# Substitutions in a nanobody designed against a Clostridium transcriptional regulator

The target is a two-component transcriptional regulator from Clostridium.

Target sequence: MVVERVDESIIEDEVWKYKNIKIDFSTYTFWVDDIGDELTHLNIELLKLFLSSKGKVLTREIIKERIWGEERLINDRNVDFQVWLLRKKLGLTKSELISIRSVGYKLNLRVQ

Starting nanobody, numbered sequentially: QVQLQESGGGLVQAGGSLRLSCAASGRTFNILARGWFRKAPGKEREFVAAIFLRDGITYYADSVKGRFAFSRDNAKNTVYLQMNSLKPEDTAVYYCVAWVLVRSSSGQPILKQYWGQGTQVTVSS

Backbone model:
Amino acid sequence: MVVERVDESIIEDEVWKYKNIKIDFSTYTFWVDDIGDELTHLNIELLKLFLSSKGKVLTREIIKERIWGEERLINDRNVDFQVWLLRKKLGLTKSELISIRSVGYKLNLRVQ
Amino acid sequence: QVQLQESGGGLVQAGGSLRLSCAASGRTFNILARGWFRKAPGKEREFVAAIFLRDGITYYADSVKGRFAFSRDNAKNTVYLQMNSLKPEDTAVYYCVAWVLVRSSSGQPILKQYWGQGTQVTVSS
Repeated sequence: MVVERVDESIIEDEVWKYKNIKIDFSTYTFWVDDIGDELTHLNIELLKLFLSSKGKVLTREIIKERIWGEERLINDRNVDFQVWLLRKKLGLTKSELISIRSVGYKLNLRVQ
Repeated sequence: QVQLQESGGGLVQAGGSLRLSCAASGRTFNILARGWFRKAPGKEREFVAAIFLRDGITYYADSVKGRFAFSRDNAKNTVYLQMNSLKPEDTAVYYCVAWVLVRSSSGQPILKQYWGQGTQVTVSS
């Protein structure tokens, strides 16, 4: 569970790489090739959720519960917005961060 | 590459209204979306609202939905956040953001975000 497990006690080594993407979870920053920028806390939590799910489909209901908790009233549009933002920031394709119509999303990365 | 200037913050009593403005200058032709975040003392920056410029679709955090409304003036490259029925918990520094499509050295389209300097909104009880 290399990338899907984040141990805050070793923050200097909390770097995830996939193709031309590099993310430093300890500083909330990312790079795609020469382009660097920040990730919000919500971006990070959403990405970690997808990575830990190992390619399984996450329903919008599960995403809402895990990211915002059961007590919050979050509509599906907020989930969709956050997924759109994450995909576009990291330059992931629709074949990598996949929308499953009327259900939710899954992350299908080639670990190579 | 893109500069953002917020204005319109200030002190208002609970129940009052304010209108925030965010003007964009510089290389603005690839801005896909504009938005607002806020940071209260001791808290992380939180999403408030966003608007997609092509189709005008808006998104609001649940805590502000129904009270805050986006609008825009494309001729001035300016977006507005009308904040009504303000509560003390809305007190924060409000930052505007622009999400800009740029290309990496390999030609890959990537969304980069640019932030304004922030404007203080204080809601007294």

Every structure and binding outcome described here is a computational prediction, not a measurement.

(1) The starting nanobody is the first baseline. Its CDR3 Pro109, which grazes target Gly91, changes to Lys. The design is predicted to associate about as readily as the baseline, and proline stays. Lysine is equally peripheral, which probably explains the indifference.

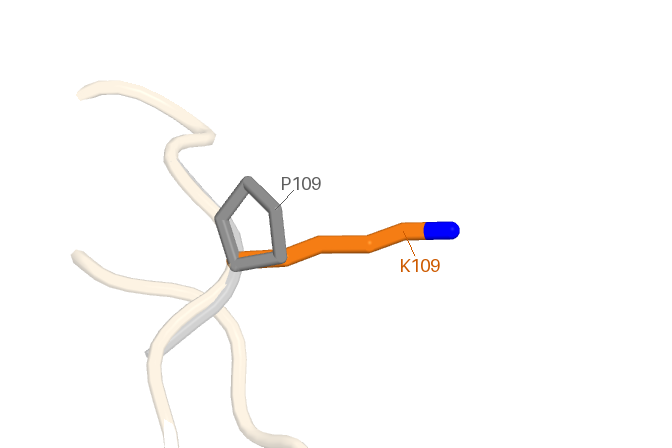
Pro109 to Lys, with the old side chain gray and the new orange; target residues, blue in close-ups, are too distant to appear here. In every panel, a dashed line is a polar contact in that particular model; the text follows the consensus of the predictions, so the two can differ.

(2) Gln108 to Thr replaces a CDR3 residue that hydrogen-bonds to target Asn20 and the Gly91 backbone. The nanobody becomes a tighter predicted binder and the new baseline. Threonine keeps the Asn20 bond and trades Gly91 for packing against target Val32, which plausibly suits its methyl group.

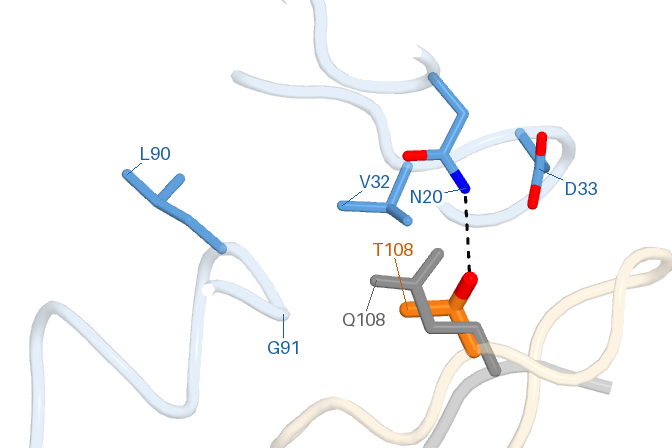
Gln108 to Thr beside target Asn20, Val32 and Gly91.

(3) CDR2 Thr58, whose backbone bonds to target Arg77, changes to Asp. Predicted binding stays about level, and threonine is retained. The bond persists, but no salt bridge forms, so the charge apparently adds little.

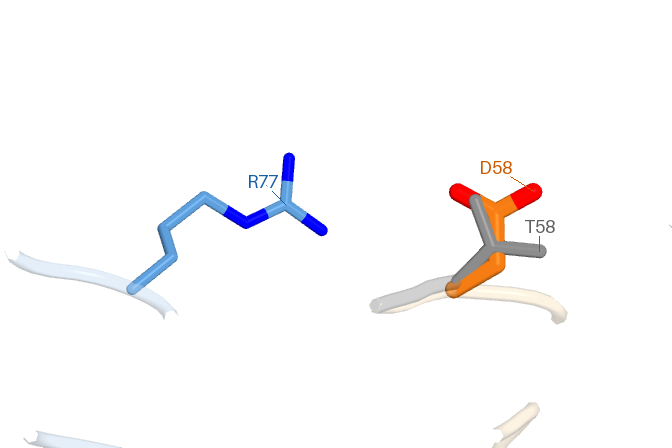
Thr58 to Asp beside target Arg77.

(4) This design combines Phe52 to Leu, Trp99 to Val, Ser106 to Lys and Thr108 to Gln. On the target, the two aromatics cover helical Phe81, Trp84 and Leu85, while the other two residues reach Asn20, Val32 and Asp33. It is a far weaker predicted binder than the baseline. Lys106 forms a salt bridge with target Asp33, but Leu52 and Val99 make no lasting contact, a loss that may outweigh it.

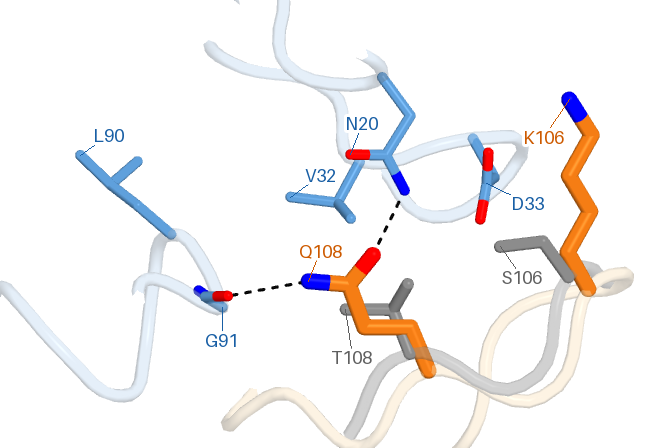
Thr108 to Gln and Ser106 to Lys near target Asn20, Val32 and Asp33.

(5) Phe52 to Trp enlarges the CDR2 ring lying against target Phe81 and Trp84. It leaves predicted binding roughly where it was and is not kept. Tryptophan contacts only Trp84, so its extra surface seems unused.

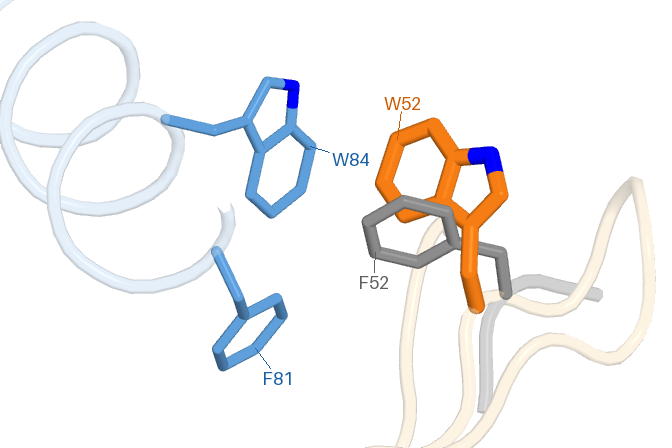
Phe52 to Trp beside target Phe81 and Trp84.

(6) Thr58 to Val, Ser105 to Asp, Pro109 to Val and Leu111 to Tyr enter together. The first two originals bond to target Arg77 and Asp34, proline is peripheral, and leucine rests against target Trp84, Lys88 and Lys89. The set appears to impair predicted binding greatly. The Arg77 bond and leucine's Lys89 contact vanish, and Asp105 may repel target Asp34, although no cause is isolated.

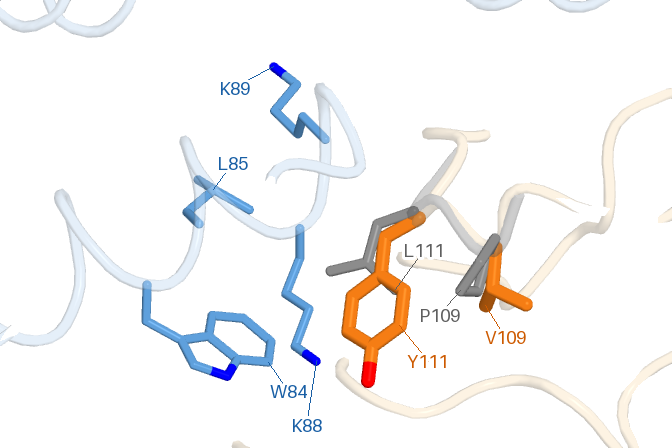
Leu111 to Tyr and Pro109 to Val near target Trp84, Lys88 and Lys89.

(7) Ser105 to Leu, Ser106 to Ile, Thr108 to Asn and Leu111 to Gly alter CDR3 residues contacting target Asn20, Val32 through Asp34, and the Trp84 helix. The design is predicted to associate far less readily than the baseline. No reliable complex emerges, perhaps because two bonding serine hydroxyls and leucine's packing disappear together.

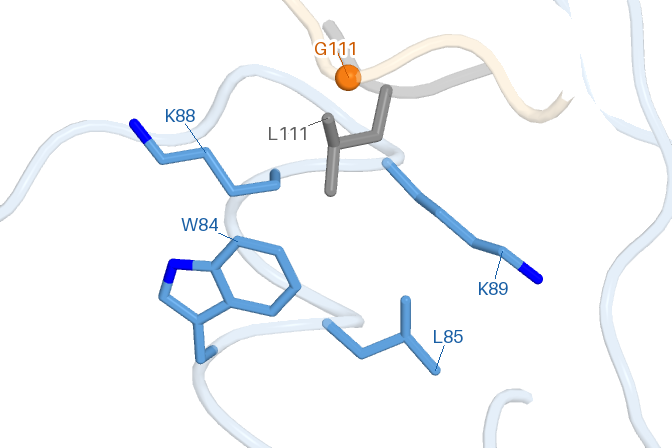
Leu111 to Gly near target Trp84, Lys88 and Lys89.

(8) CDR3 Ser104, which nestles against target Val32 and bonds to Asp33, changes to Tyr. The nanobody becomes a far weaker predicted binder. Its placement is uncertain, but the ring is plausibly too large for this site.

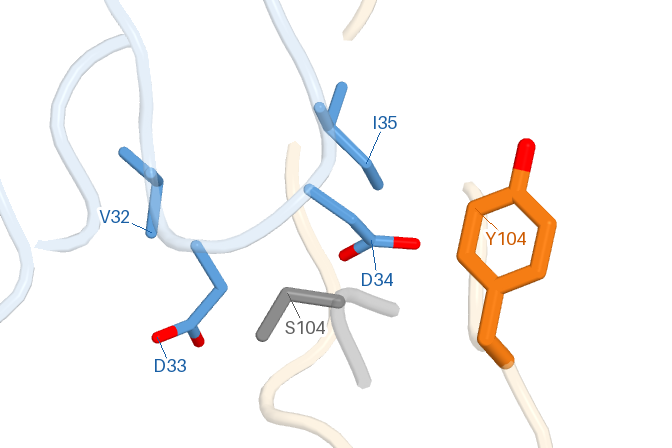
Ser104 to Tyr, laid onto the baseline pose, near target Val32 and Asp33.

(9) Phe52 to Lys replaces the ring against target Phe81 and Trp84 with a flexible cation. With lysine in place, predicted binding rises, and this design becomes the baseline. Lys52 lies against Trp84, which binder Ala33 now also reaches. Attraction between the cation and the aromatic face may contribute.

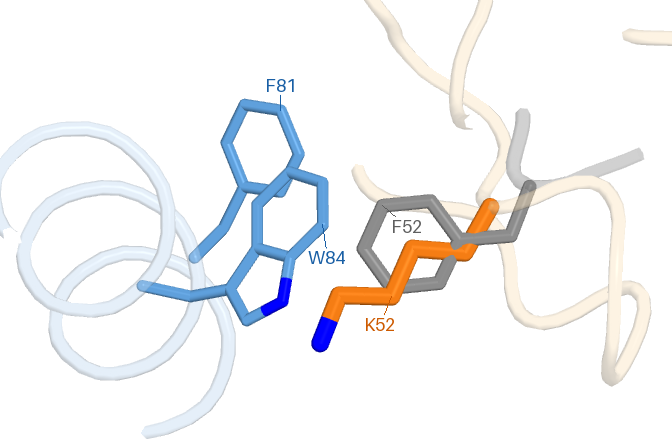
Phe52 to Lys beside target Phe81 and Trp84.

(10) Tyr59 to Asp accompanies Ser106 to Phe, Ile110 to Val and Leu111 to Asn. On the target, tyrosine touches Arg77 and Phe81, serine Asn20 and Asp33, isoleucine Val32, Ile35 and Lys89, and leucine the Trp84 helix. This is a much weaker predicted binder than the baseline. It has no dependable placement; exchanging tyrosine and leucine for short polar residues probably sacrifices packing.

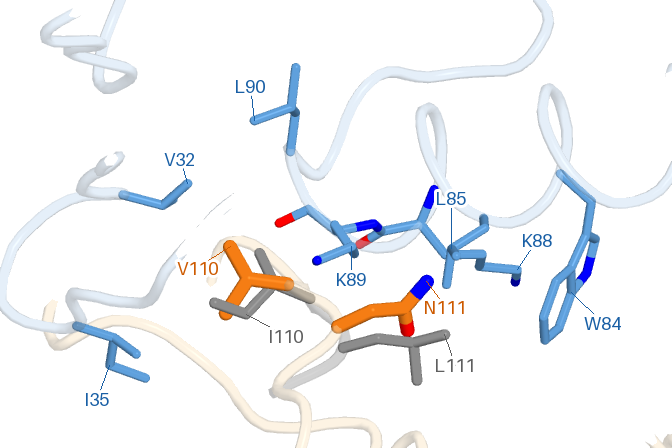
Leu111 to Asn and Ile110 to Val, laid onto the baseline pose, near target Val32, Ile35 and Trp84.

(11) Ser104 to Arg offers a positive charge where serine bonds to target Asp33 and touches Val32. It shifts predicted binding very unfavorably. Arginine meets target Ile35 instead, while binder Ser105 and Ser106 lose their bonds to target Asp34 and Asn20. Bulk apparently disturbs the loop despite the complementary charge.

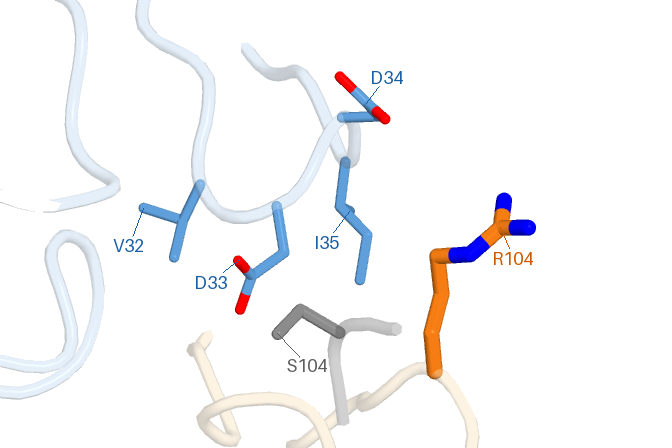
Ser104 to Arg near target Asp33, Asp34 and Ile35.

(12) Ala50 to Asp joins Ser105 to Thr, Pro109 to Glu and Leu111 to Asn. Alanine touches target Phe81, serine bonds to Asp34, proline is marginal, and leucine contacts the Trp84 helix. The combination appears to impair predicted binding severely. The contacts are unresolved, but polar groups against the target's aromatic rings may be costly.

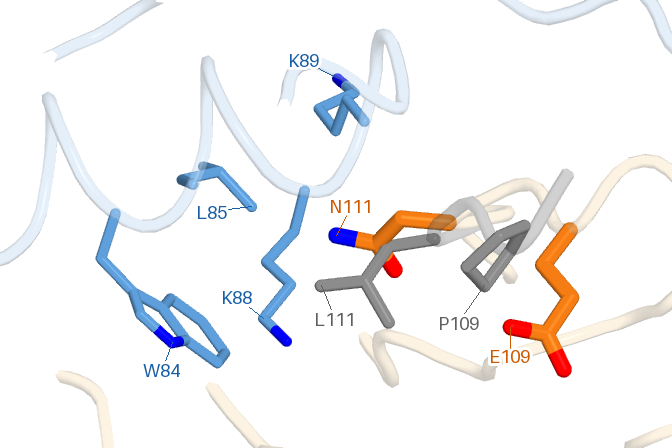
Leu111 to Asn and Pro109 to Glu, laid onto the baseline pose, near target Trp84 and Lys88.

(13) Ala50 to Gly, Ile57 to Lys and Tyr59 to Arg alter CDR2 opposite target Arg77 and Phe81, while Thr108 to Ile replaces a partner of target Asn20 and Val32. The design is predicted to associate far less readily. No clear binding mode emerges; lost Phe81 packing and repulsion from Arg77 are both possible causes.

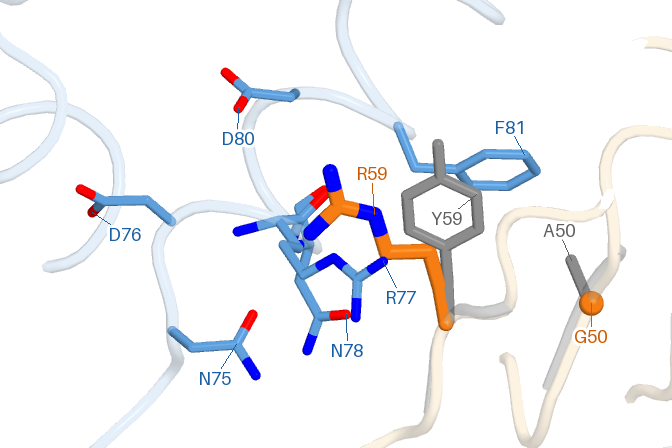
Tyr59 to Arg and Ala50 to Gly, laid onto the baseline pose, near target Arg77 and Phe81.

(14) CDR3 Ile110, set against target Val32, Ile35 and Lys89, changes to Tyr. The nanobody becomes a weaker predicted binder. Tyrosine gains target Phe30 but loses Lys89, and binder Ser105 switches from target Asp34 to Asp33, suggesting that the ring displaces the loop.

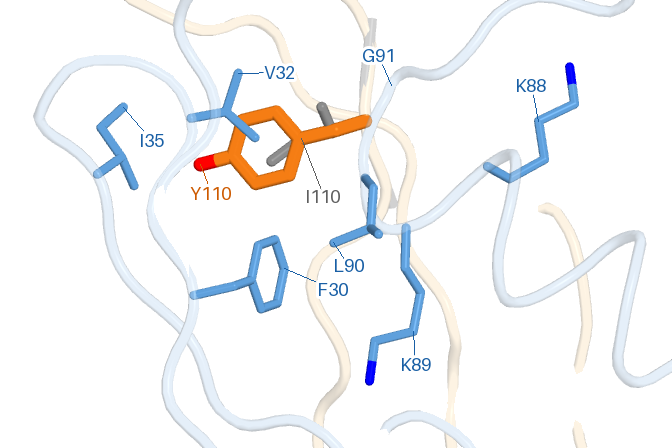
Ile110 to Tyr beside target Phe30, Val32 and Ile35.

(15) Ala33 to Ser adds a hydroxyl where CDR1 touches target Trp84. With serine in place, predicted binding falls sharply. There is no trustworthy complex to explain so large an effect, although burying an unpaired hydroxyl could contribute.

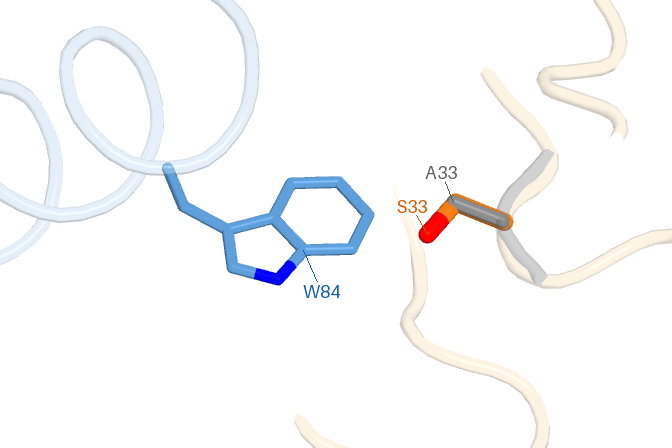
Ala33 to Ser, laid onto the baseline pose, beside target Trp84.

(16) Lys52 to Met, Ile57 to Arg, Ser104 to Thr and Thr108 to Gln change residues facing target Trp84, Arg77, Asp33 and Asn20, respectively. The design is predicted to be about as effective a binder as the baseline, which stands. Met52 retains Trp84, Thr104 keeps its bond and adds target Ile35, and Gln108 exchanges target Val32 for Gly91. Gains and losses may cancel.

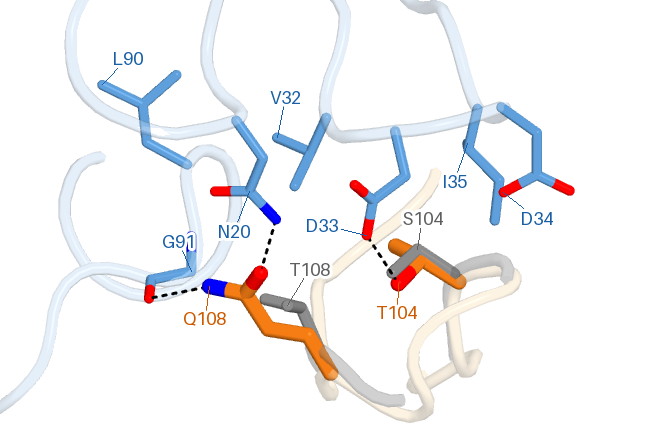
Ser104 to Thr and Thr108 to Gln near target Asn20, Asp33 and Ile35.

(17) Lys52 to Phe, at target Trp84, is combined with Arg103 to Pro, Ser104 to Gly and Ser105 to Lys, along target Val32 through Ile35. Together they shift predicted binding strongly downward. No settled arrangement results; removing both hydroxyls while introducing proline and glycine may disorganize CDR3.

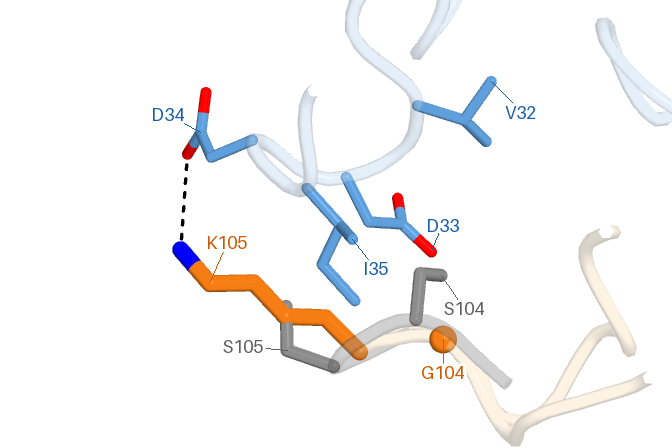
Ser104 to Gly and Ser105 to Lys near target Asp33 and Asp34.

(18) CDR1 Leu32, which only brushes target Trp84, changes to Trp. The substitution appears to have little effect on predicted binding and is not kept. The ring merely skims target Trp84 and Lys88, probably burying little surface.

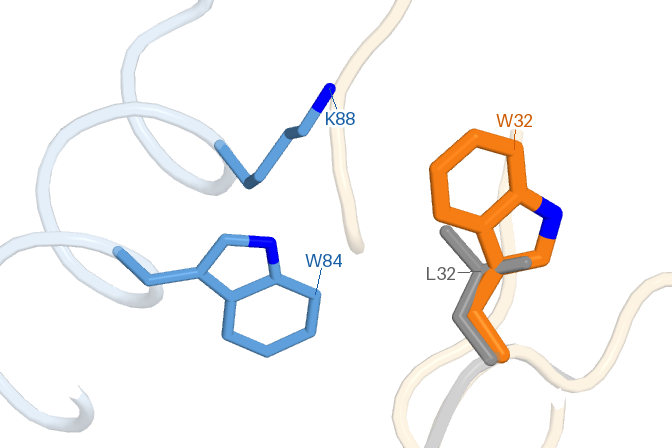
Leu32 to Trp near target Trp84 and Lys88.

(19) This design carries Ala33 to Val, Ile57 to Ser, Trp99 to Tyr and Ser104 to Thr. On the target, alanine touches Trp84, isoleucine grazes Arg77, tryptophan covers Phe81 and Leu85, and serine engages Val32 and Asp33. The design is predicted to associate more readily than the baseline and replaces it. Val33 retains Trp84, Ser57 stays peripheral, Tyr99 meets target Leu85 and Lys89, and Thr104 adds target Ile35. Binder Lys52 now also reaches Phe81. Closer packing may explain the gain, but no single substitution can be credited.

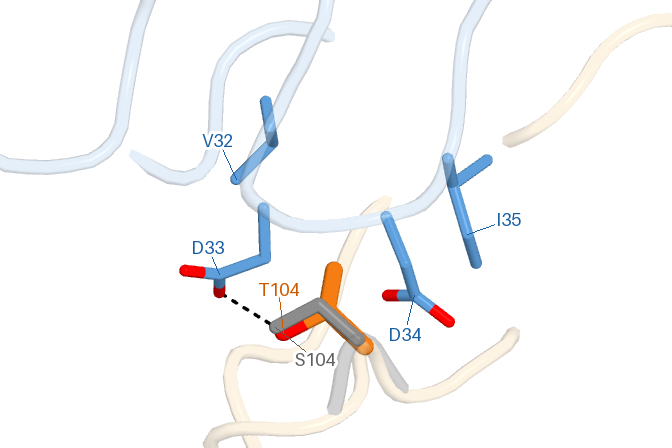
Ser104 to Thr beside target Val32, Asp33 and Ile35.

Design 19 is the best overall and is predicted to bind far better than the starting nanobody. It carries the substituted residues Val33, Lys52, Ser57, Tyr99, Thr104 and Thr108.

Final sequence: QVQLQESGGGLVQAGGSLRLSCAASGRTFNILVRGWFRKAPGKEREFVAAIKLRDGSTYYADSVKGRFAFSRDNAKNTVYLQMNSLKPEDTAVYYCVAYVLVRTSSGTPILKQYWGQGTQVTVSS

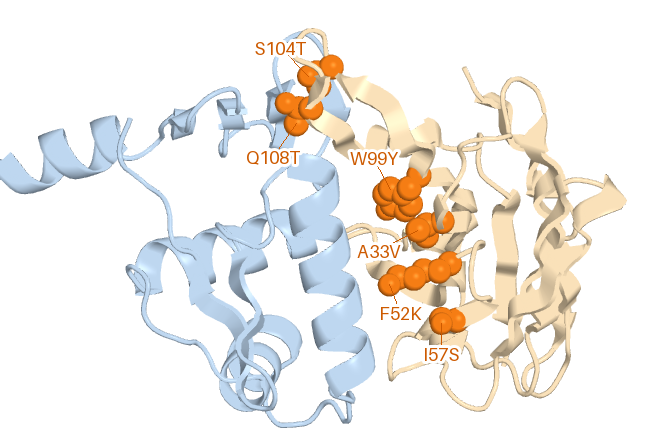
The final complex, with the target pale blue, the binder pale orange and side chains that differ from the start as orange spheres.

The predictions favor a binder that covers two target surfaces. The helical face from Arg77 to Lys89 takes nonpolar or aromatic packing from binder Phe47, Ala50, Tyr59, Tyr99 and Leu111. Opposite target Trp84, position 33 suits alanine or valine rather than serine, and position 52 does better with lysine than with phenylalanine or tryptophan. Every design replacing Ala50, Tyr59 or Leu111 fares much worse, although each also carries other substitutions.

The second surface, target Val32 through Glu38 with nearby Asn20, favors small hydroxyl-bearing residues at binder positions 104, 105, 106 and 108, isoleucine at 110, and hydrogen bonds from Gln113. The predictions argue against bulk at 104 or a tyrosine at 110 and, less certainly, against like charges opposite target Asp34 or Arg77. The substitutions tested alone at binder positions 32, 58 and 109 offer no predicted gain.